Biochemist: A tyrosine stands out at this site, at the start of a helix in the target, an Appr-1-p processing protein. Facing it is a 90-residue minibinder.

Target: MHLKIIEKDILDVEHGIIAHQVHIQHPDGRTPGVFGAGLAKQVKDKYPNAYTDYRCRLWRLGDVQLVPINHRLIIANCAGQLTYGKDKRHTNYGALALCLCKLFDVEVEYRMPLYIPYGMGCGLAGGDWDIVSELIWEIVPQATICRLTKTLAT

Starting binder: KEEEDEEDDDDDSGGSIKKKIDELKREIGEQFAKLRKLAKFYFKLASSMDTLSPDDILELENLLEAIFITAIKLYELLEKLAKAEKKLKK

Folding the sequences together gives this model.
């Protein structure tokens, strides 16, 4: 089991599919959520259309929304958690597995490399990277994991 | 969401059909392995749940959906293999 891990800011990827985990509602139940922290905030800042499109649809856990940035770059908003907070693990491993299955299909159909941030679902969302990395290995083993040298992308 | 178009575009040579069968068998093996591992994870996760909170139920339901999607792909690949094997016999 040897996932491909490279030292790169995932938002410096210019060609391929950049996946990131999103929640789909606020803790009080208002839908959808926001890109307020972590990698999602950075995605909103760099690629505003990924956030605009996220805001403009109905969501189910396990949904993957593909947002083309240009003909070579796609942002994939992946509904791996219902809401957010510091009170518990919010990453839903079943929803994340479902997202990964859909990303596998996209990677095959589009013939585009898939990039996943190191620690996806693990920082603020409380997932265990041992579990998440095993799911990635079992479902999308050809994906490239992007890790920053200084800190874990969240 | 998109239905897979059925592509029956082989050269009708014995070698081409055999290569298609070998590829289908490889894909079937991959999907079966994935299905087995997702099912194992399902039971591992379920066994760690002392009480089935609404969050627990949702998590297991979503994982079961991933399992079902994988099983459906496996079924479709088995159908394609059966068709390819019939062509080889002719």
């Amino acid at each position: 089991m040897h996932l491909k891990i490279i030292e790169k800011d995932i938002l410096d990827v210019e060609h391929g599919i950049i996946a990131h985990q999103v929640h789909i509602q606020h803790p009080d139940g208002r839908t959808p959520g926001v890109f307020g922290a972590g990698l999602a905030k950075q995605v909103k800042d760099k690629y505003p259309n990924a956030y605009t499109d996220y805001r403009c649809r109905l969501w189910r856990l396990g949904d993957v929304q593909l947002v083309p940035i240009n003909h070579r770059l796609i942002i994939a908003n992946c509904a791996g958690q219902l809401t957010y907070g510091k009170d518990k693990r919010h990453t839903n491993y079943g929803a994340l597995a479902l997202c990964l299955c859909k990303l596998f299909d996209v990677e095959v159909e589009y013939r585009m490399p898939l990039y996943i941030p190191y620690g996806m679902g693990c920082g603020l969302a409380g997932g265990d990277w041992d579990i998440v990395s095993e799911l990635i290995w079992e479902i999308v083993p050809q994906a490239t994991i992007c890790r920053l040298t200084k800190t874990l992308a969240t | 969401k998109e239905e897979e178009d059925e592509e029956d575009d082989d050269d009708d040579s014995g070698g081409s059909i055999k290569k298609k069968i070998d590829e289908l068998k490889r894909e079937i093996g991959e999907q079966f392995a994935k299905l087995r591992k997702l099912a194992k994870f399902y039971f591992k996760l379920a066994s760690s749940m002392d009480t089935l909170s609404p969050d627990d139920i949702l998590e297991l339901e979503n994982l079961l959906e991933a399992i079902f999607i994988t099983a459906i792909k496996l079924y479709e690949l088995l159908e394609k293999l059966a068709k390819a094997e019939k062509k080889l016999k002719k």

Structural biologist: That is the target's Tyr93. Every structure and outcome here is a computed prediction about the interface, not a measurement.

Biochemist: What happens to binding when the binder carries E59L?

Structural biologist: It probably deteriorates sharply. Glu59, on the binder's second helix, forms a salt bridge with the target's Arg89, rests against Asn92 and Tyr93, and hydrogen-bonds to the Tyr93 backbone. Leucine can make neither polar interaction, which may be why the binder finds no reliable placement.

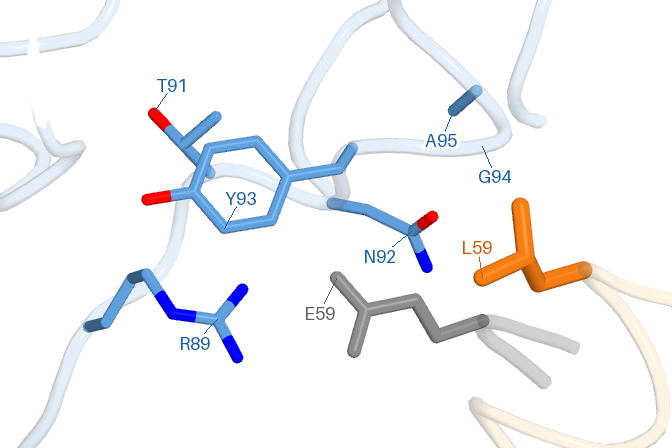
E59L near the target's Arg89, Asn92 and Tyr93, with the old side chain gray, the new one orange and target residues blue. Each close-up shows one of several predicted models, with close polar atoms joined by dashes; the text follows the consensus of the predictions, so the two can differ.

Biochemist: Is the K37Y, E59F, E65I variant expected to keep, gain or lose binding?

Structural biologist: It is likely to lose a great deal, and its position is uncertain. Besides Glu59, it gives up Lys37, whose salt bridge ties the first helix to the target's Glu138, and Glu65, which lies against the target's Leu98. The blame cannot be divided.

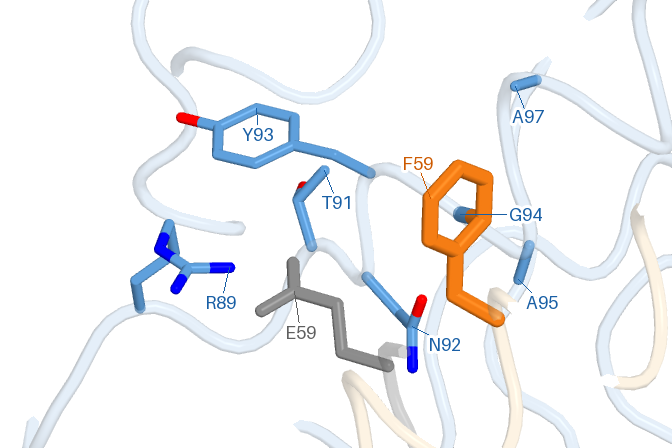
E59F beside the target's Arg89, Asn92 and Tyr93.

Biochemist: Does F41M outperform the best design so far?

Structural biologist: No, it is predicted to underperform badly. Phe41, on the first helix, nestles among the target's Tyr93, Ile131 and Leu135. No dependable pose emerges with methionine, which is hydrophobic but presumably lacks the broad, rigid face this patch suits.

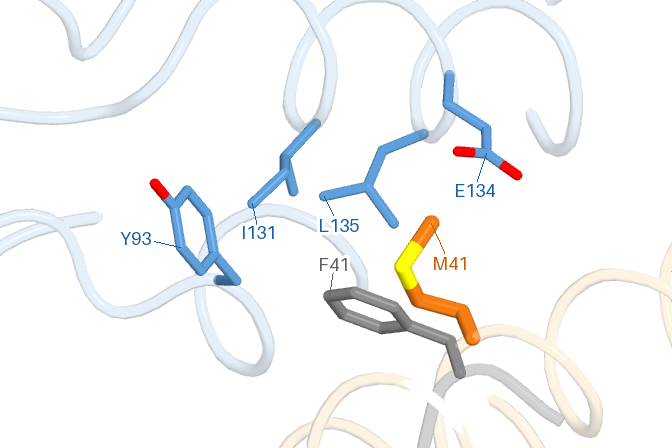
F41M with the target's Tyr93, Ile131 and Leu135.

Biochemist: What do L63Q, E65Q and I69M together do to binding?

Structural biologist: They weaken predicted binding severely. The binder's Leu63 covers the target's Gly94, Glu65 meets Leu98, and Ile69 grazes that same leucine. A polar glutamine over Gly94 could be costly, but the mutations come together and leave no trustworthy pose.

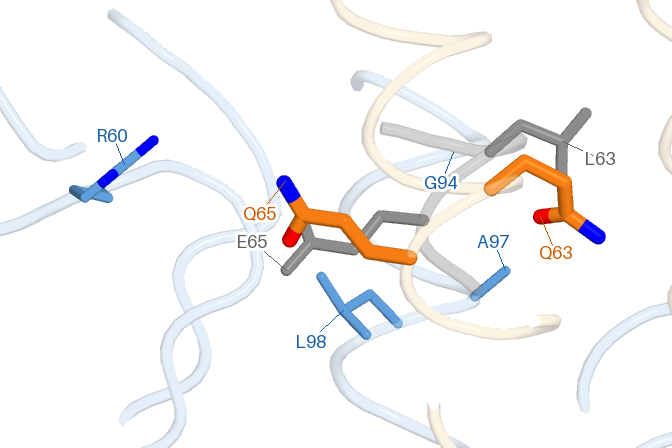
L63Q and E65Q near the target's Gly94, Ala97 and Leu98.

Biochemist: Would ordering E59D give me a better binder?

Structural biologist: No, a far worse one is predicted. Aspartate keeps the salt bridge to the target's Arg89 but loses the Asn92 and Tyr93 contacts, including the backbone hydrogen bond. Charge alone seems insufficient; glutamate's extra carbon apparently supplies the reach.

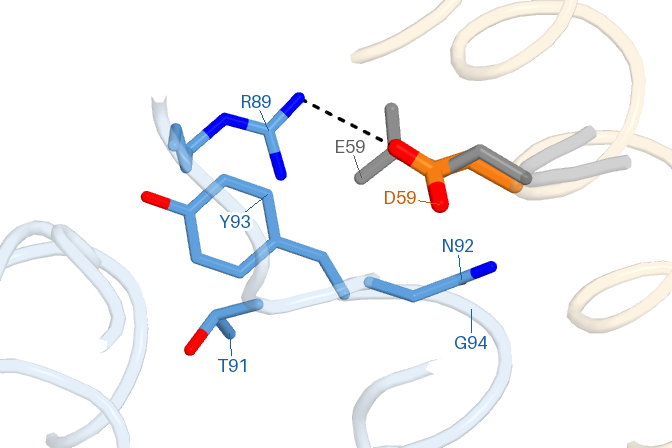
E59D with the target's Arg89, Asn92 and Tyr93.

Biochemist: Suppose E59Y were present. Would this be a poorer binder?

Structural biologist: Yes, much poorer in the prediction, with no settled pose. Tyrosine can hydrogen-bond, but it is bulky and uncharged, and probably cannot serve both the target's Arg89 and the Tyr93 backbone as glutamate does.

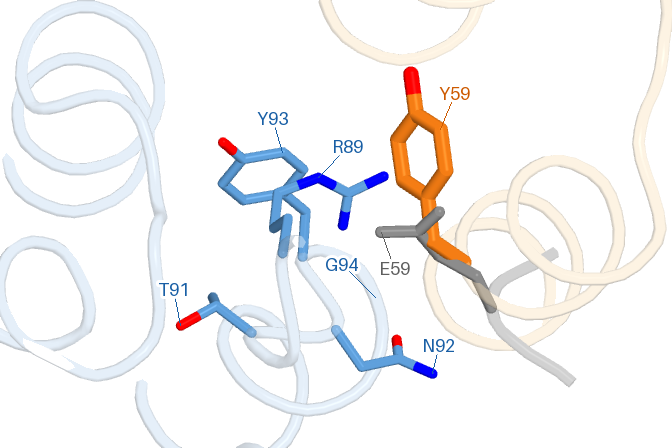
E59Y near the target's Arg89 and Tyr93.

Biochemist: How does binding respond to E2Q, L38V and E65P?

Structural biologist: It probably falls steeply, and the placement becomes doubtful. The binder's Glu2 has no stable target contact, and Leu38 only brushes the target's Ala97 and Ile139. Proline replacing Glu65 could distort the second helix over the target's Leu98, though its effect is not isolated.

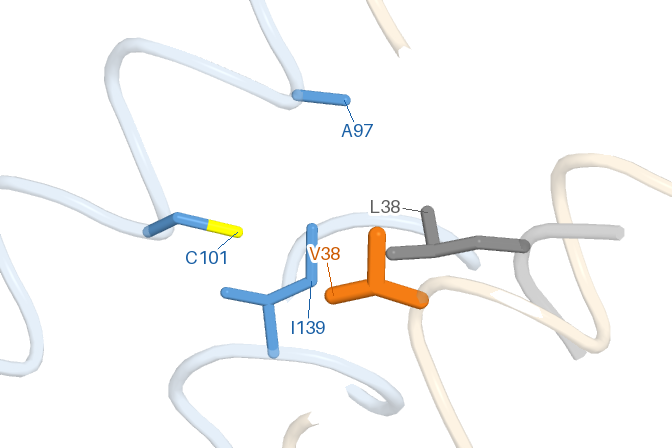
L38V near the target's Ala97, Cys101 and Ile139.

Biochemist: Should E59I with E65V and I69N keep, gain or lose binding?

Structural biologist: A heavy loss is likely, without a credible pose. Isoleucine removes the Glu59 carboxylate, and the other mutations alter side chains beside the target's Leu98. Losing Glu59 could be enough, judging from its single mutations.

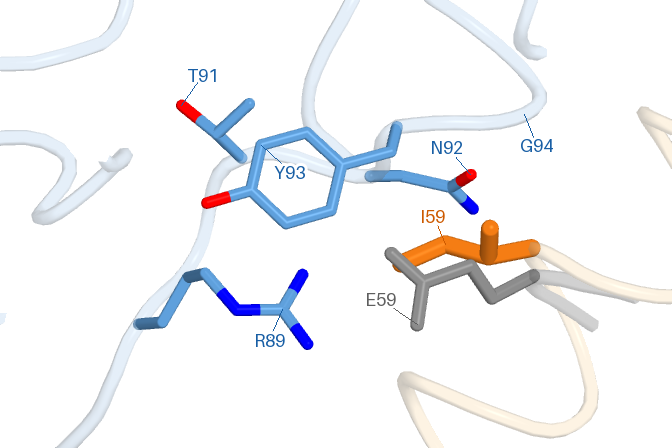
E59I, laid onto the earlier design's pose, near the target's Arg89 and Tyr93.

Biochemist: Is it fair to say I69F outperforms the best design so far?

Structural biologist: Yes, it is predicted to, and it is carried forward. Where isoleucine merely skimmed the target's Leu98, phenylalanine lies against Leu98, Cys101, Lys102 and Asp105. The binder's Lys73 also settles against Asp105, its salt-bridge partner. The ring seems to fill underused space along the target's helix.

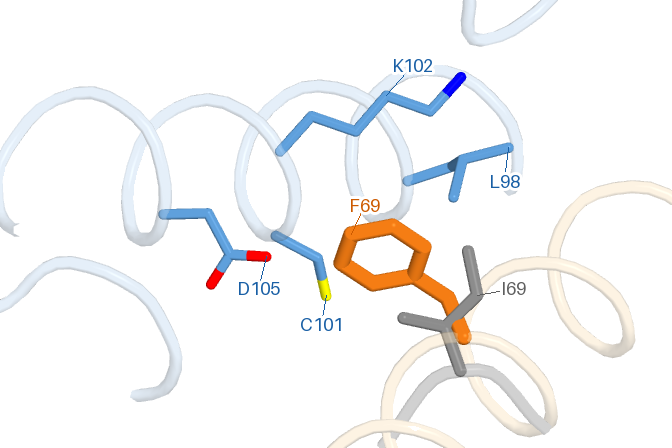
I69F with the target's Leu98, Cys101, Lys102 and Asp105.

Biochemist: What is the effect of Q31Y, A66L and F69N?

Structural biologist: They greatly weaken modelled binding, leaving the pose unresolved. Asparagine removes the new ring, and leucine may crowd the spot where the binder's small Ala66 meets the target's Ala97 and Leu98. Gln31 had only a glancing contact with the target's Phe104; tyrosine there cannot be judged separately.

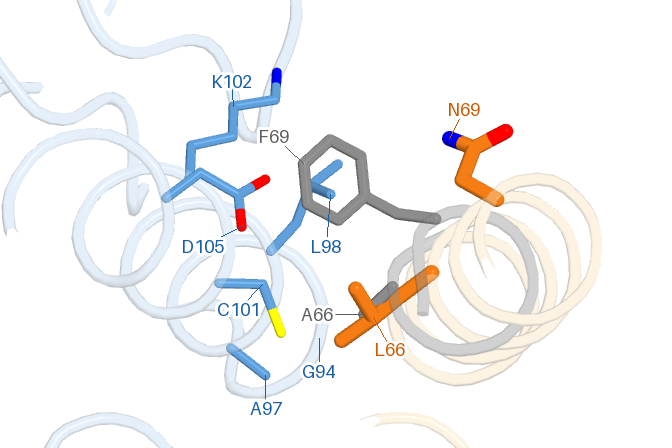
A66L and F69N near the target's Ala97, Leu98, Cys101 and Lys102.

Biochemist: Would ordering K1I, Q31F and N62V together get me a better binder?

Structural biologist: Yes, a better one is predicted, and this becomes the best design so far. Phe31, on the first helix, now rests on the target's Phe104. Val62, on the second, gives up asparagine's hydrogen bond to the target's Asn92, keeps Leu61, Gly94 and Ala95, and adds Leu98. Position 1 makes no lasting contact either way. Added hydrophobic contact plausibly helps, but no single mutation can take the credit.

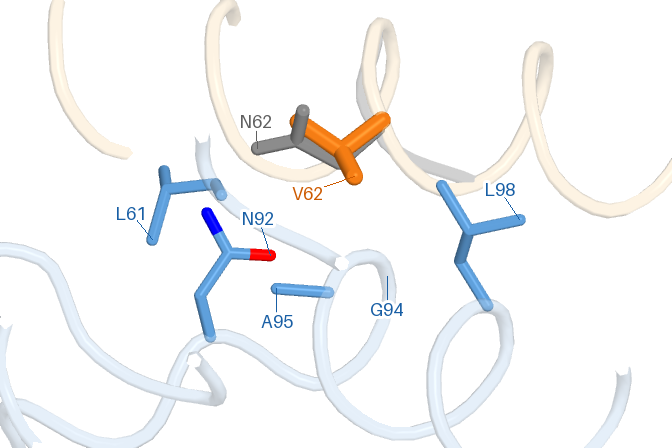
N62V among the target's Leu61, Asn92, Gly94, Ala95 and Leu98.

Biochemist: With F41Y, would the binder become poorer?

Structural biologist: Yes, poorer by prediction. The ring still meets the target's Tyr93 but loses Ile131 and Leu135. The added hydroxyl probably sits badly against those nonpolar side chains.

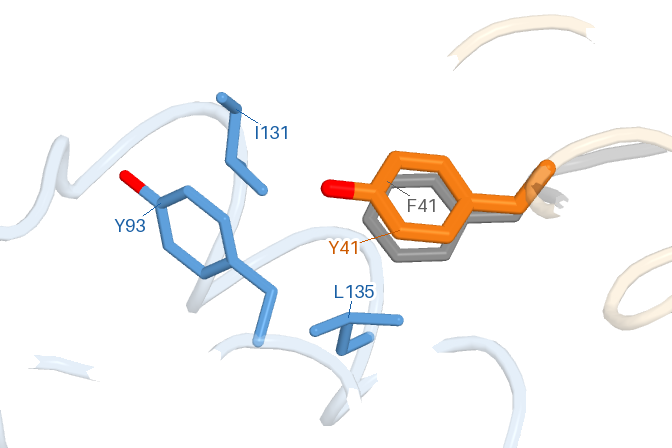
F41Y with the target's Tyr93, Ile131 and Leu135.

Biochemist: What happens to binding with E3K, E6D and L77Y?

Structural biologist: It probably stays level, so they are not kept. Positions 3 and 6 lie in the binder's opening loop and 77 on its second helix, and none steadily touches the target before or after.

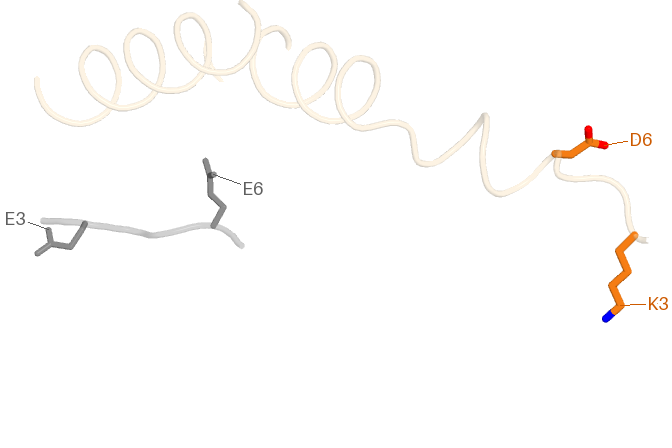
E3K and E6D, with the old binder laid onto the new pose and no target residue close enough to draw.

Biochemist: Is L38A expected to keep, gain or lose binding?

Structural biologist: It is likely to lose binding. In the best design so far, Leu38 on the first helix leans on the target's Ile139. Alanine makes no persistent contact, presumably being too short.

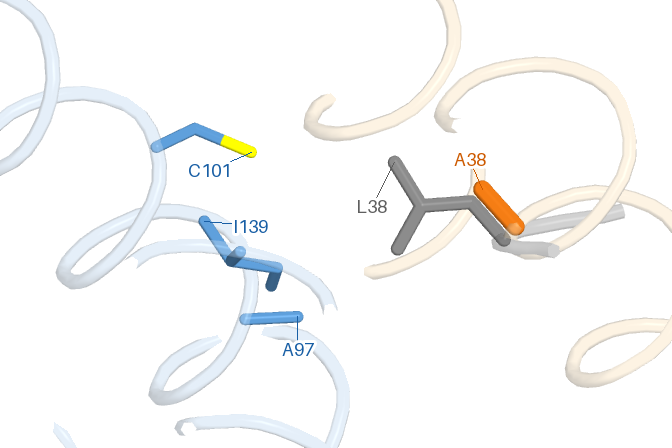
L38A near the target's Ala97, Cys101 and Ile139.

Biochemist: Does L77Y alone outperform the best design so far?

Structural biologist: No, predicted performance is on par, and leucine stays. Neither side chain holds a contact with the target, so the ring apparently has nothing to work with.

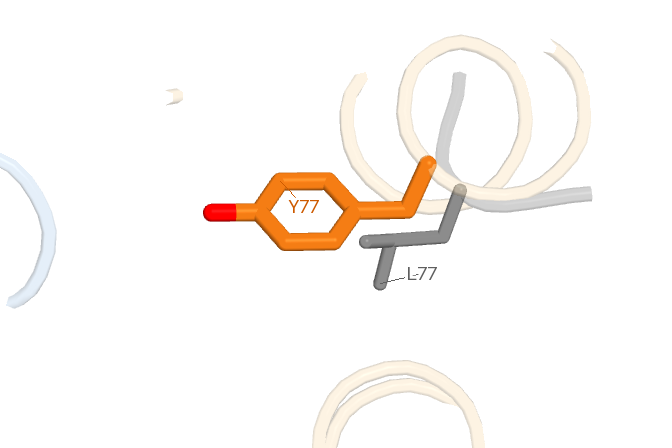
L77Y, with no target residue close enough to draw.

Biochemist: What do F31L, L38M and F41I do to binding?

Structural biologist: They weaken it greatly in the prediction. Leu31 loses the target's Phe104, Met38 trades Ile139 for a faint touch on Cys101, and Ile41 retains only a slight contact with Leu135. All remain hydrophobic, so shape seems to matter, though their shares cannot be separated.

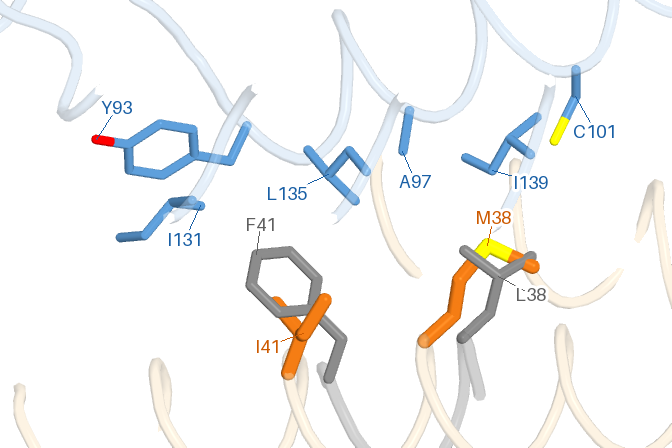
F41I and L38M near the target's Tyr93, Cys101, Leu135 and Ile139.

Biochemist: Which design comes out best overall?

Structural biologist: The one carrying K1I, Q31F, N62V and I69F. It is predicted to bind far better than the start, with a confidently modelled interface.

Final binder: IEEEDEEDDDDDSGGSIKKKIDELKREIGEFFAKLRKLAKFYFKLASSMDTLSPDDILELEVLLEAIFFTAIKLYELLEKLAKAEKKLKK

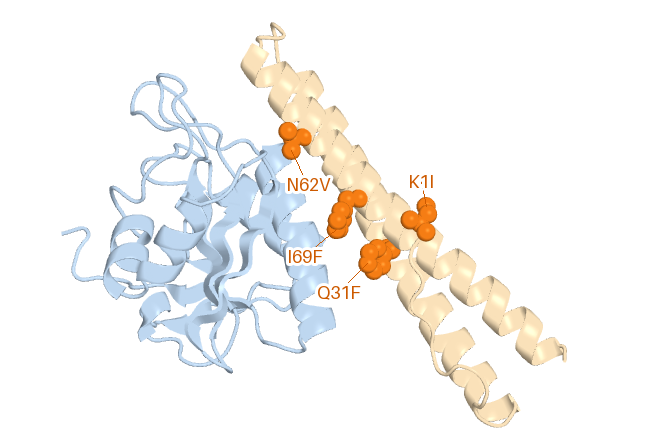
The whole final complex, with the target pale blue, the binder pale orange and side chains that differ from the start as orange spheres.

Biochemist: So what does this target want from a binder?

Structural biologist: The predictions favor hydrophobic contact from both helices, plus a precisely placed Glu59 reaching the target's Arg89 and Tyr93 backbone. They favor Phe41 against the target's Tyr93, Ile131 and Leu135, Leu38 against Ile139, and Phe69 along the helix from Leu98 to Asp105. Phe31 beside the target's Phe104 and Val62 beside Leu61 are supported only jointly. The binder's Leu63 and small Ala66 cover the target's Gly94, Ala97 and Leu98, while its Asp55, Glu65 and Lys73 pair with the target's Lys88, Arg60 and Asp105, though none is tested alone.

The predictions argue against shortening Glu59 or removing its charge, replacing Phe41 even with similar residues, and trimming Leu38 to alanine. Mutations away from the contact surface, as at 3, 6 and 77, appear to offer little.